Nanobody design against an enterobacterial plasmid stabilization system protein

Target, a plasmid stabilization system protein from Enterobacterales: MTATVRWERQAIADREDIYRYLYLNAGLEVANATDDKFAAAVALLETTPEAGVSIGKSGERRKLVLARLPFILVYALKRHSGDVHILRLLHTARDVSARYRSR

Starting nanobody binder, numbered sequentially along the chain: EVQLQASGGGLVQPGGSLRLSCAASGITLSNKRTSWYRQAPGKQREVVATIFLSRFKTYQDSVEGRFTISRDMAKNTVYLQMNSLKPEDTAVYFCNARDVGPGGPSYWGQGTQVTVSS

Structure prediction before any mutation:
Amino acid sequence: MTATVRWERQAIADREDIYRYLYLNAGLEVANATDDKFAAAVALLETTPEAGVSIGKSGERRKLVLARLPFILVYALKRHSGDVHILRLLHTARDVSARYRSR
Amino acid sequence: EVQLQASGGGLVQPGGSLRLSCAASGITLSNKRTSWYRQAPGKQREVVATIFLSRFKTYQDSVEGRFTISRDMAKNTVYLQMNSLKPEDTAVYFCNARDVGPGGPSYWGQGTQVTVSS
């Protein structure tokens, strides 16, 4: 049983920003390899949509800390449809600027 | 059915140029991360150039300034213009497309051989 996972527009922008940052600071191999790991995280959520930790009382919003990467996926699990909507892709708290990046 | 068809490889002298093409059918490249990879005998496949979605272009250090990745959306085709070719560029070249939206599969083209020798 798999869930449909979609990236919302802001999450796509987050992903592009991370890709650009990694390319400029660590090179193409690292940027592509890291972006592949974001795709792997989506595959996890397709099979295990409740893998992230619930944030809030409704149980609808969740965060998933990506193993061995300094990134968090923030997503909504739509109870009625079972769909997953990726809302943000954020650097961990260790990157202070990422906590306050964009609106 | 999704197909990526890579072409344009061949034998060329050092300092020469080749243009690789990868025509896509069954998918639209505008919403994809599209990359060229290469694999020399006995080595691991490595990424050479990428267009992230429609506009951000990236290159491996060893090819920057010599190779240019581009896309023609009317033809749904990605290109790799390779100039100032060196023997170390000898490899099988592959195109790859990956969705940036849903976590769907990546798509690979069949490889095209590039040989740079005197």

Every structure and binding effect described here was predicted by computation, not measured.

Trial 1. The sequence containing F52I and F56R was predicted to bind far more loosely than the starting design, which remained the running best. In the binder's CDR2, F52 had rested against target R15, E16, Y19 and D35, and F56 against target Y19 and R20. No reliable complex emerged. Removing both rings probably left target Y19 poorly covered, and the new arginine may have been repelled by target R20.

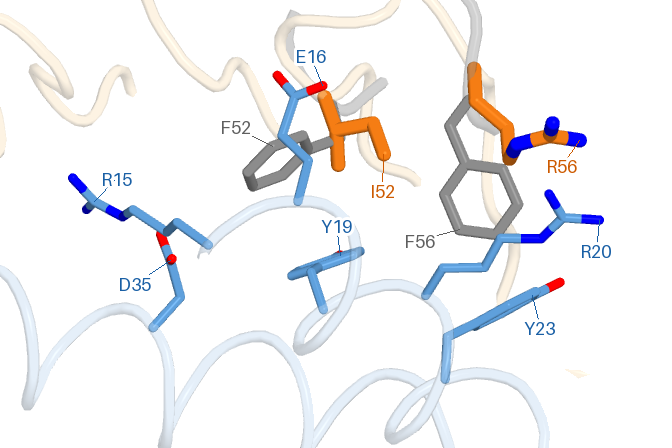
F52I and F56R near target R15, E16, Y19, R20, Y23 and D35, with old side chains gray, new ones orange and target residues blue. Throughout, dashed lines are the polar contacts of just the one model drawn; a bond that most other predictions lack is treated as absent in the text.

Trial 2. The S35D, L53N variant was modelled as a much weaker binder and was dropped. Binder S35 in CDR1 had hydrogen-bonded to target N32, while binder L53 in CDR2 only grazed target I12 and E16. The variant could not be placed with confidence. An aspartate may have been unwelcome near the target's acidic D35 and D36, though the changes were not separated.

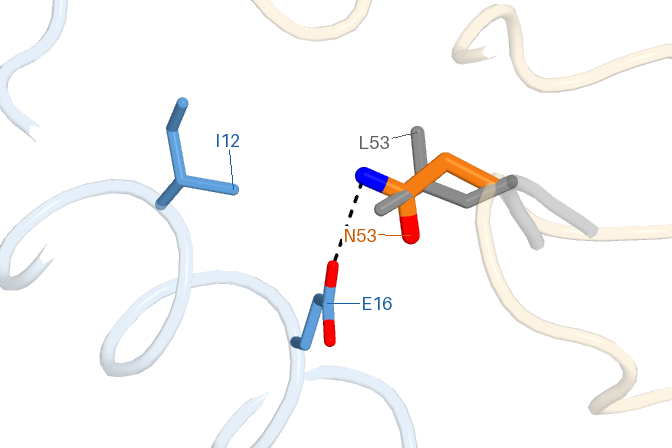
L53N with target I12 and E16.

Trial 3. Computed binding strength for R33K with F56K was far below that of the running best. Binder R33 in CDR1 had formed salt bridges with target D35 and D36 and hydrogen-bonded to the backbone of target N32. No dependable binding geometry was found. Lysine keeps the charge but lacks arginine's broad, flat hydrogen-bonding group, and binder position 56 had again lost its ring, so either change could have been responsible.

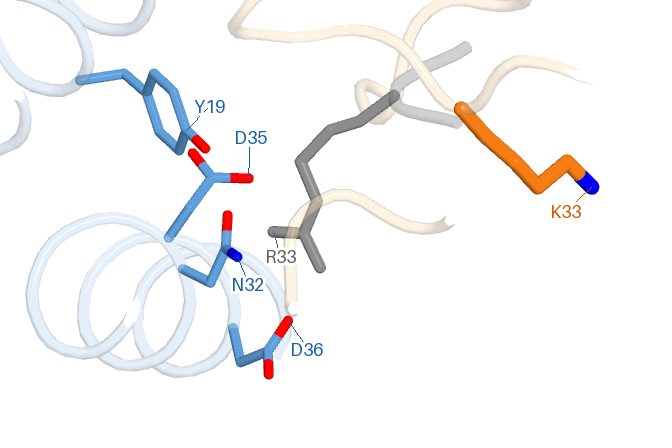
R33K with target Y19, N32, D35 and D36.

Trial 4. The K57T, T58A variant was predicted to associate more readily and became the running best. In CDR2, binder K57 had made no lasting contact, and threonine there just brushed target Y23. Binder A58 gave up threonine's hydrogen bond to target Y19 but still lay against target Y23. The contacts did not clearly explain the gain, though a small side chain may have let the tyrosine settle closer.

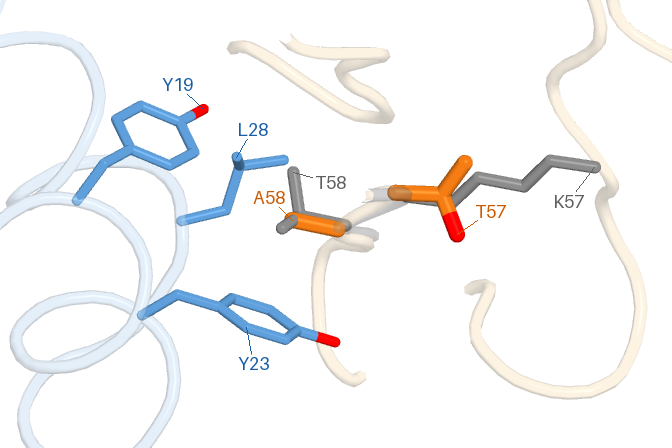
T58A and K57T with target Y19, Y23 and L28.

Trial 5. The sequence containing T50Y and S54G bound far more loosely in the prediction and was set aside. Binder T50 in CDR2 had sat against target Y19 and hydrogen-bonded to it and to target N32, whereas binder S54 had no persistent partner. The variant's placement was uncertain. Tyrosine was probably too large for threonine's space, and glycine may also have loosened the loop.

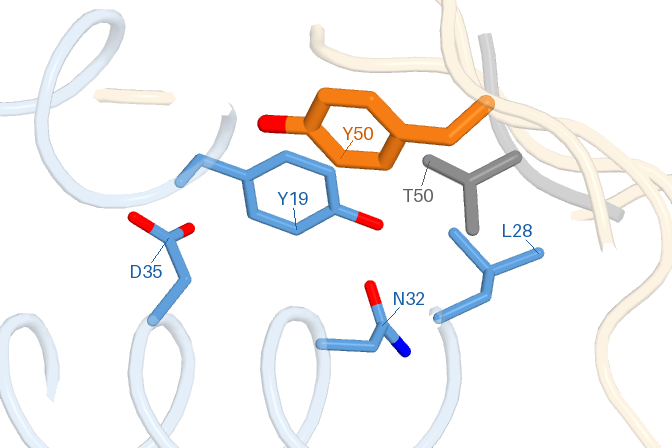
T50Y with target Y19, L28, N32 and D35.

Trial 6. Built from the running best, the F56Y, A58V variant was computed to be much the weaker binder. It docked in a different orientation. Binder F56 had covered target Y19, R20 and Y23, but Y56 lay against target W7, I12 and R15, and binder V58 lost alanine's contact with target Y23. The added hydroxyl, the bulkier valine or both apparently did not fit the original arrangement.

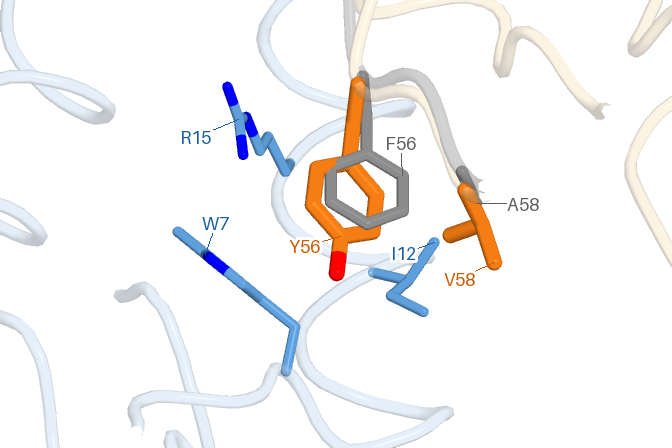
F56Y and A58V with target W7, I12 and R15, the old binder laid onto the new pose.

Trial 7. Predicted binding strength for F52L with S106D was higher than for the running best, and both changes were kept. Binder L52 retained contact with target E16 and Y19 but let go of target R15 and D35, and binder F56 came off target Y19. Target E16 gained hydrogen bonds from the backbone of binder L53 and from both the backbone and side chain of binder S54, perhaps because the smaller leucine let CDR2 approach. Position 106 in CDR3 had no stable contact before or after.

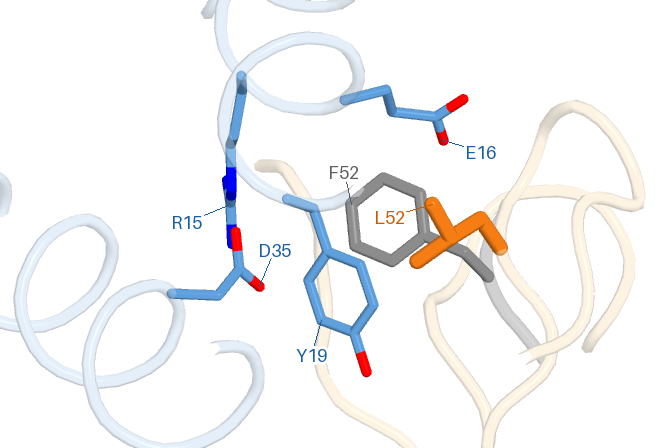
F52L with target R15, E16, Y19 and D35.

Trial 8. The L52R, F56D variant was expected to associate far less readily than the running best. Binder R52 formed salt bridges with target E16 and D35 but came close to the positive target R15. Binder D56 paired with target R20 but approached the negative target E16, and the ring that had covered target R20 and Y23 was gone. Binder L53 also lost its backbone bond to target E16. On this patch of mixed charges, the new salt bridges apparently could not offset repulsion and lost packing.

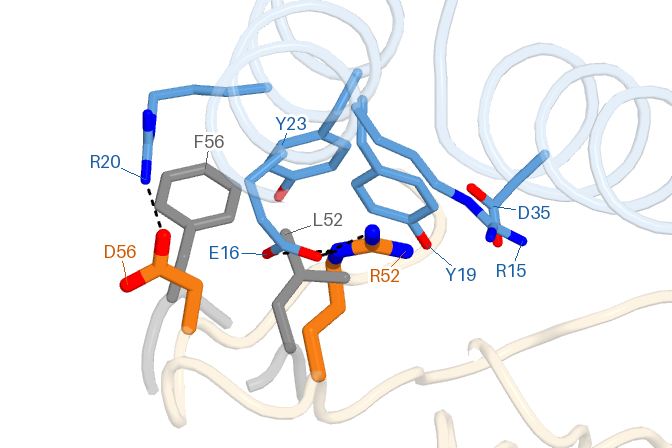
L52R and F56D with target R15, E16, Y19, R20, Y23 and D35.

Trial 9. The sequence containing Y59F and D99H was predicted to bind about as tightly as the running best and was not adopted. Binder position 59 in CDR2 hydrogen-bonded to target Y23 through its backbone, so removing the side-chain hydroxyl left that bond intact. In CDR3, binder H99 only skimmed target R15, as the aspartate had.

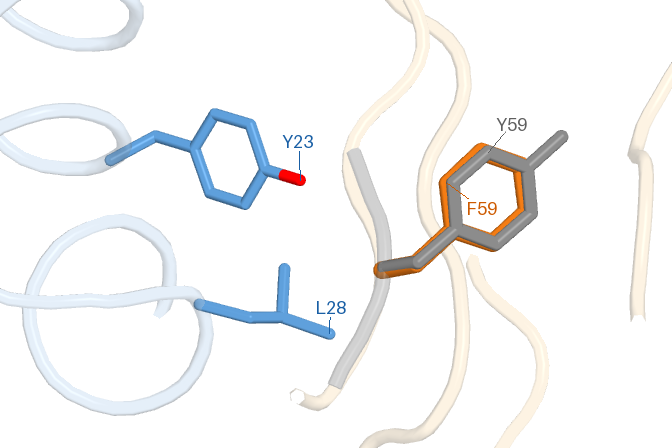
Y59F with target Y23 and L28.

Trial 10. The T57V, A58I variant was modelled as a far weaker binder and was discarded. Binder V57 lost the light contact with target Y23, while I58 reached target Y19 as well as Y23. Binder R33 left target D36 and the N32 backbone for target E16 and Y19, near the like-charged R15, and binder S35 lost its bond to target N32. Extra bulk at position 58 may have pushed the binder out of register.

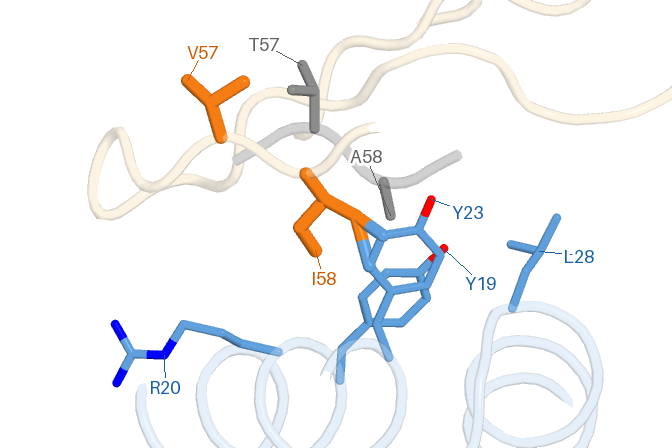
A58I and T57V with target Y19, R20, Y23 and L28.

Trial 11. Computed binding strength for S35D with T50G was lower than for the running best. Binder S35 and T50 had both hydrogen-bonded to target N32. The new aspartate barely reached target Y19 and N32, and glycine offered no side chain to replace threonine against Y19. Binder R33 also lost its salt bridge to target D36 and its bond to the N32 backbone, suggesting that the center of the interface had shifted.

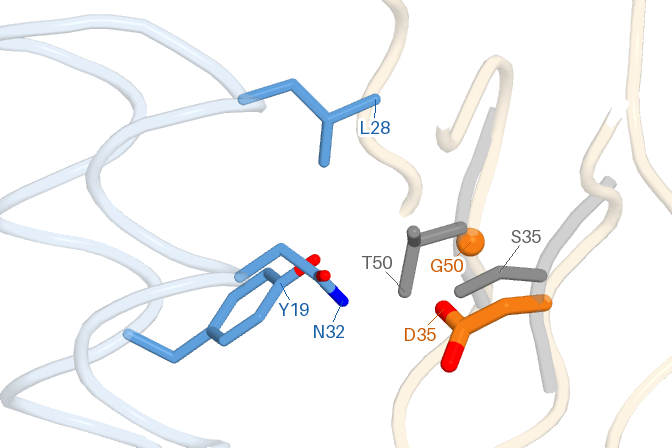
T50G and S35D with target Y19, L28 and N32.

Trial 12. The Y59L, P102V variant was predicted to associate more readily and became the running best. Binder L59 kept the backbone bond to target Y23. In CDR3, binder P102 had rested on target V5, whereas valine touched target V5, R6 and W7 only lightly. However, binder G101 and G103 formed backbone-to-backbone hydrogen bonds with target W7 and V5 respectively, and G103 released target E46. Removing proline's constraint plausibly let the loop pair with this target strand.

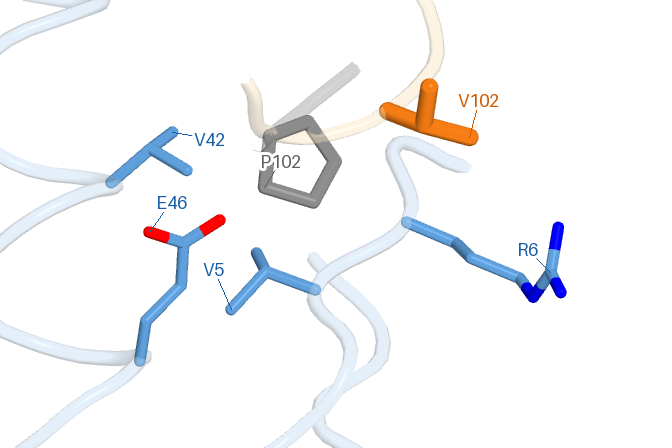
P102V with target V5, R6, V42 and E46.

Trial 13. The sequence containing R98K and G101E bound with essentially unchanged tightness in the prediction and was not kept. In CDR3, binder K98 preserved the salt bridge to target D36 but lost arginine's contact with target A39. Binder E101 retained the backbone bond to target W7 and added contact with target I12. Small gains and losses may have cancelled.

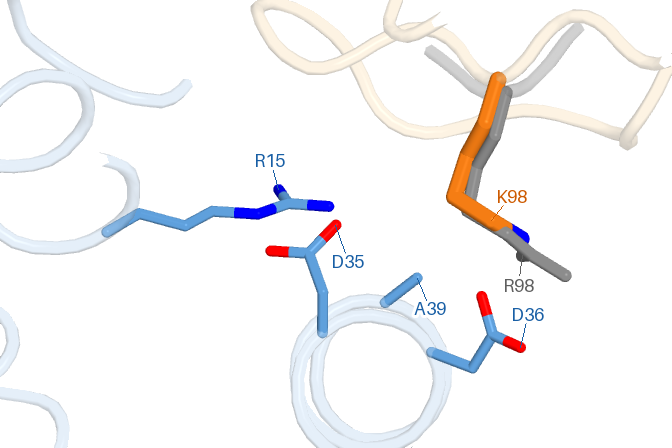
R98K with target R15, D35, D36 and A39.

Trial 14. The F56T, V100K variant was computed to be a much weaker binder than the running best. Binder T56 hardly reached target R20, where phenylalanine had covered R20 and Y23. In CDR3, binder K100 kept a backbone bond to target R15 but lost valine's packing against target I12 and R15. The loop's backbone pairing with target V5 and W7 also disappeared, so the damage probably extended across both loops.

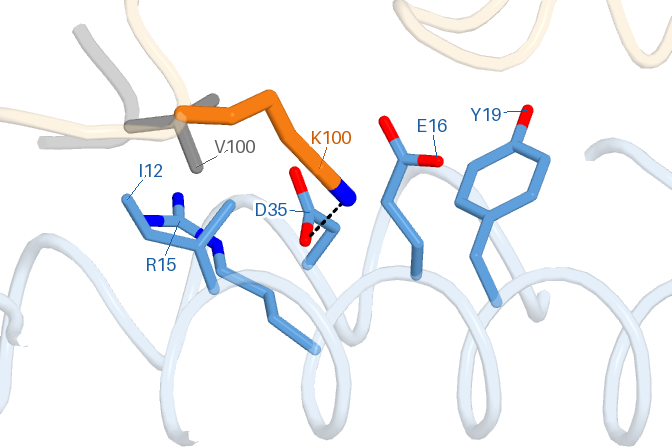
V100K with target I12, R15, E16, Y19 and D35.

Trial 15. Predicted binding strength for S35N with G101R fell below that of the running best. Binder N35 only grazed target N32 in place of serine's hydrogen bond. The binder's framework residues Y37 and V47 also lost their hold on target N32, and binder T50 lost its bond to target Y19. Binder R101 kept the backbone bond to target W7 and reached target I12, but brought positive charge near target R6. Either the disturbance around N32 or that repulsion could explain the decline.

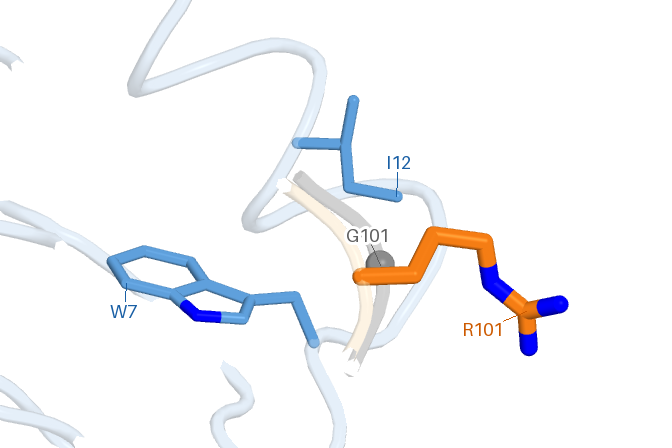
G101R with target W7 and I12.

Trial 16. The L52F, L59Y variant, which restored two starting residues, was expected to associate about as readily as the running best and was not adopted. Binder F52 met target E16 and Y19 as leucine had, and binder Y59 kept the backbone bond to target Y23, although binder L53 lost its bond to target E16. Neither leucine seemed essential, hinting that the gains in trials 7 and 12 owed something to S106D and P102V.

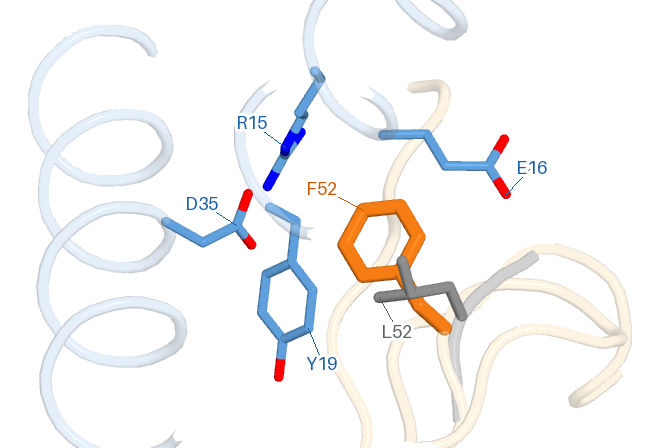
L52F with target R15, E16, Y19 and D35.

Trial 17. The sequence containing G101V and P105R was predicted to bind more tightly and became the running best. Binder V101 kept the backbone bond to target W7 and packed against target I12, which binder V100 released, while binder V102 settled against target R6. Binder position 105 made no lasting contact either way. Valine suits an extended backbone and a nonpolar neighbor without adding charge, but its effect was not separated from that of P105R.

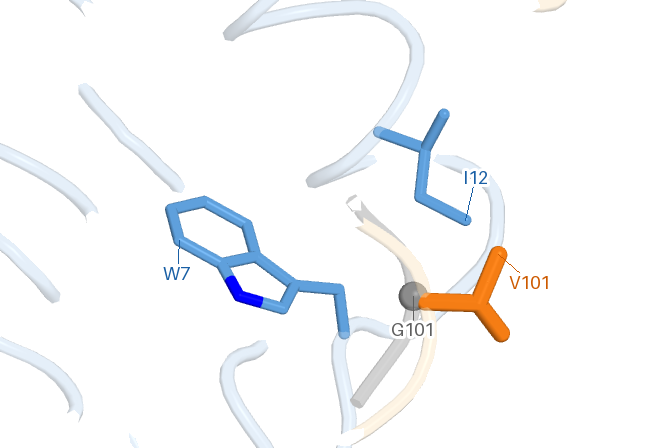
G101V with target W7 and I12.

Trial 18. The S35K, A58V variant was modelled as a far weaker binder and was dropped. Binder K35 still hydrogen-bonded to target N32, and binder V58 reached target Y19 and L28 in addition to Y23. Yet binder R33 again left target D36 for E16, close to R15, while binder T50 and S54 lost their bonds to target N32 and E16 respectively. The resemblance to trial 10 suggested crowding at position 58.

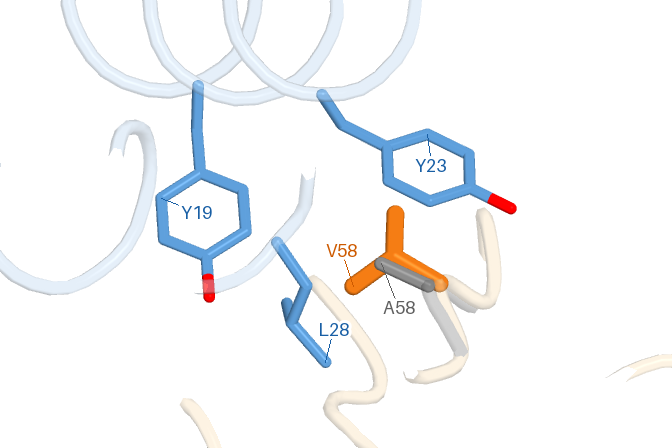
A58V with target Y19, Y23 and L28.

Trial 19. Computed binding strength for T50V with R98L was level with the running best, which stayed in place. Binder V50 gave up threonine's hydrogen bonds but packed against target Y19 and L28. Binder L98 lost the salt bridge to target D36 while still touching target A39. Target N32 exchanged its bond from binder S35 for one from binder R33. These polar contacts therefore appeared replaceable when the space stayed filled.

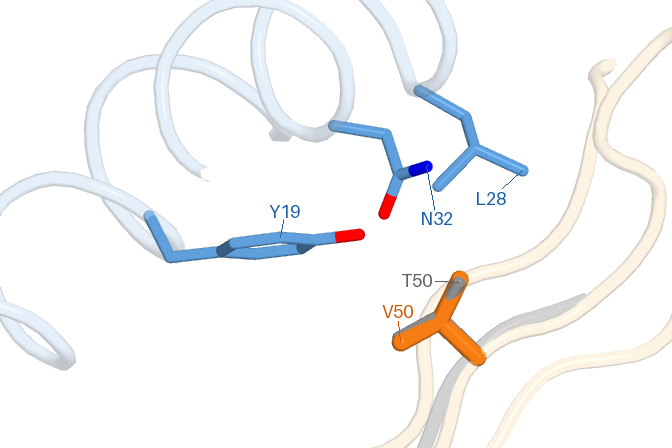
T50V with target Y19, L28 and N32.

The best design overall came from trial 17 and carried F52L, K57T, T58A, Y59L, G101V, P102V, P105R and S106D. It was predicted to bind far more strongly than the starting design, with a confidently modelled interface.

Final sequence: EVQLQASGGGLVQPGGSLRLSCAASGITLSNKRTSWYRQAPGKQREVVATILLSRFTALQDSVEGRFTISRDMAKNTVYLQMNSLKPEDTAVYFCNARDVVVGGRDYWGQGTQVTVSS

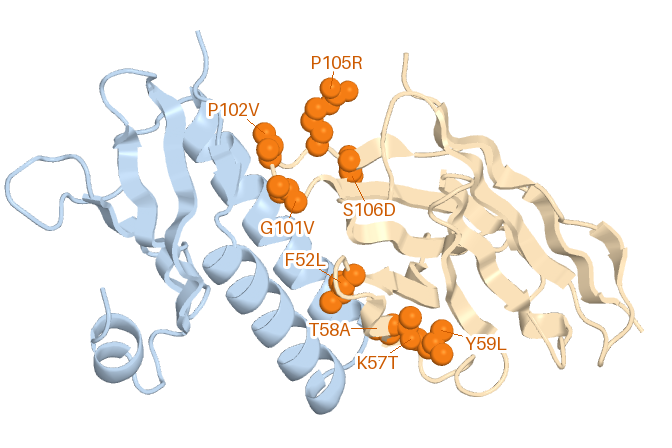
The whole final complex, with the target pale blue, the binder pale orange and side chains that differ from the start as orange spheres.

Because changes came in pairs, the preference at any single position remained an inference. On the target's helical surface, the predictions favored binder R33 bridging target D35 and D36, with a small serine at binder position 35 and the framework's Y37 and V47 meeting target N32. Around target E16, Y19, R20 and Y23, they favored threonine or valine at binder position 50, leucine or phenylalanine at 52, phenylalanine at 56 and alanine at 58. Binder L53 and S54 supplied hydrogen bonds to target E16. Position 59 bonded through its backbone and accepted several side chains, and position 98 tolerated lysine or leucine.

At the target's V5 to W7 strand, the predictions favored a CDR3 able to pair backbone to backbone, with valines at binder positions 100 to 102 against target R15, I12 and R6, followed by G103.

Predicted binding fell in every variant that replaced binder R33, S35 or F56, enlarged A58, or put tyrosine or glycine at position 50. The predictions also argued against placing like charges beside target R6, R15 or E16, even when a new salt bridge came with them.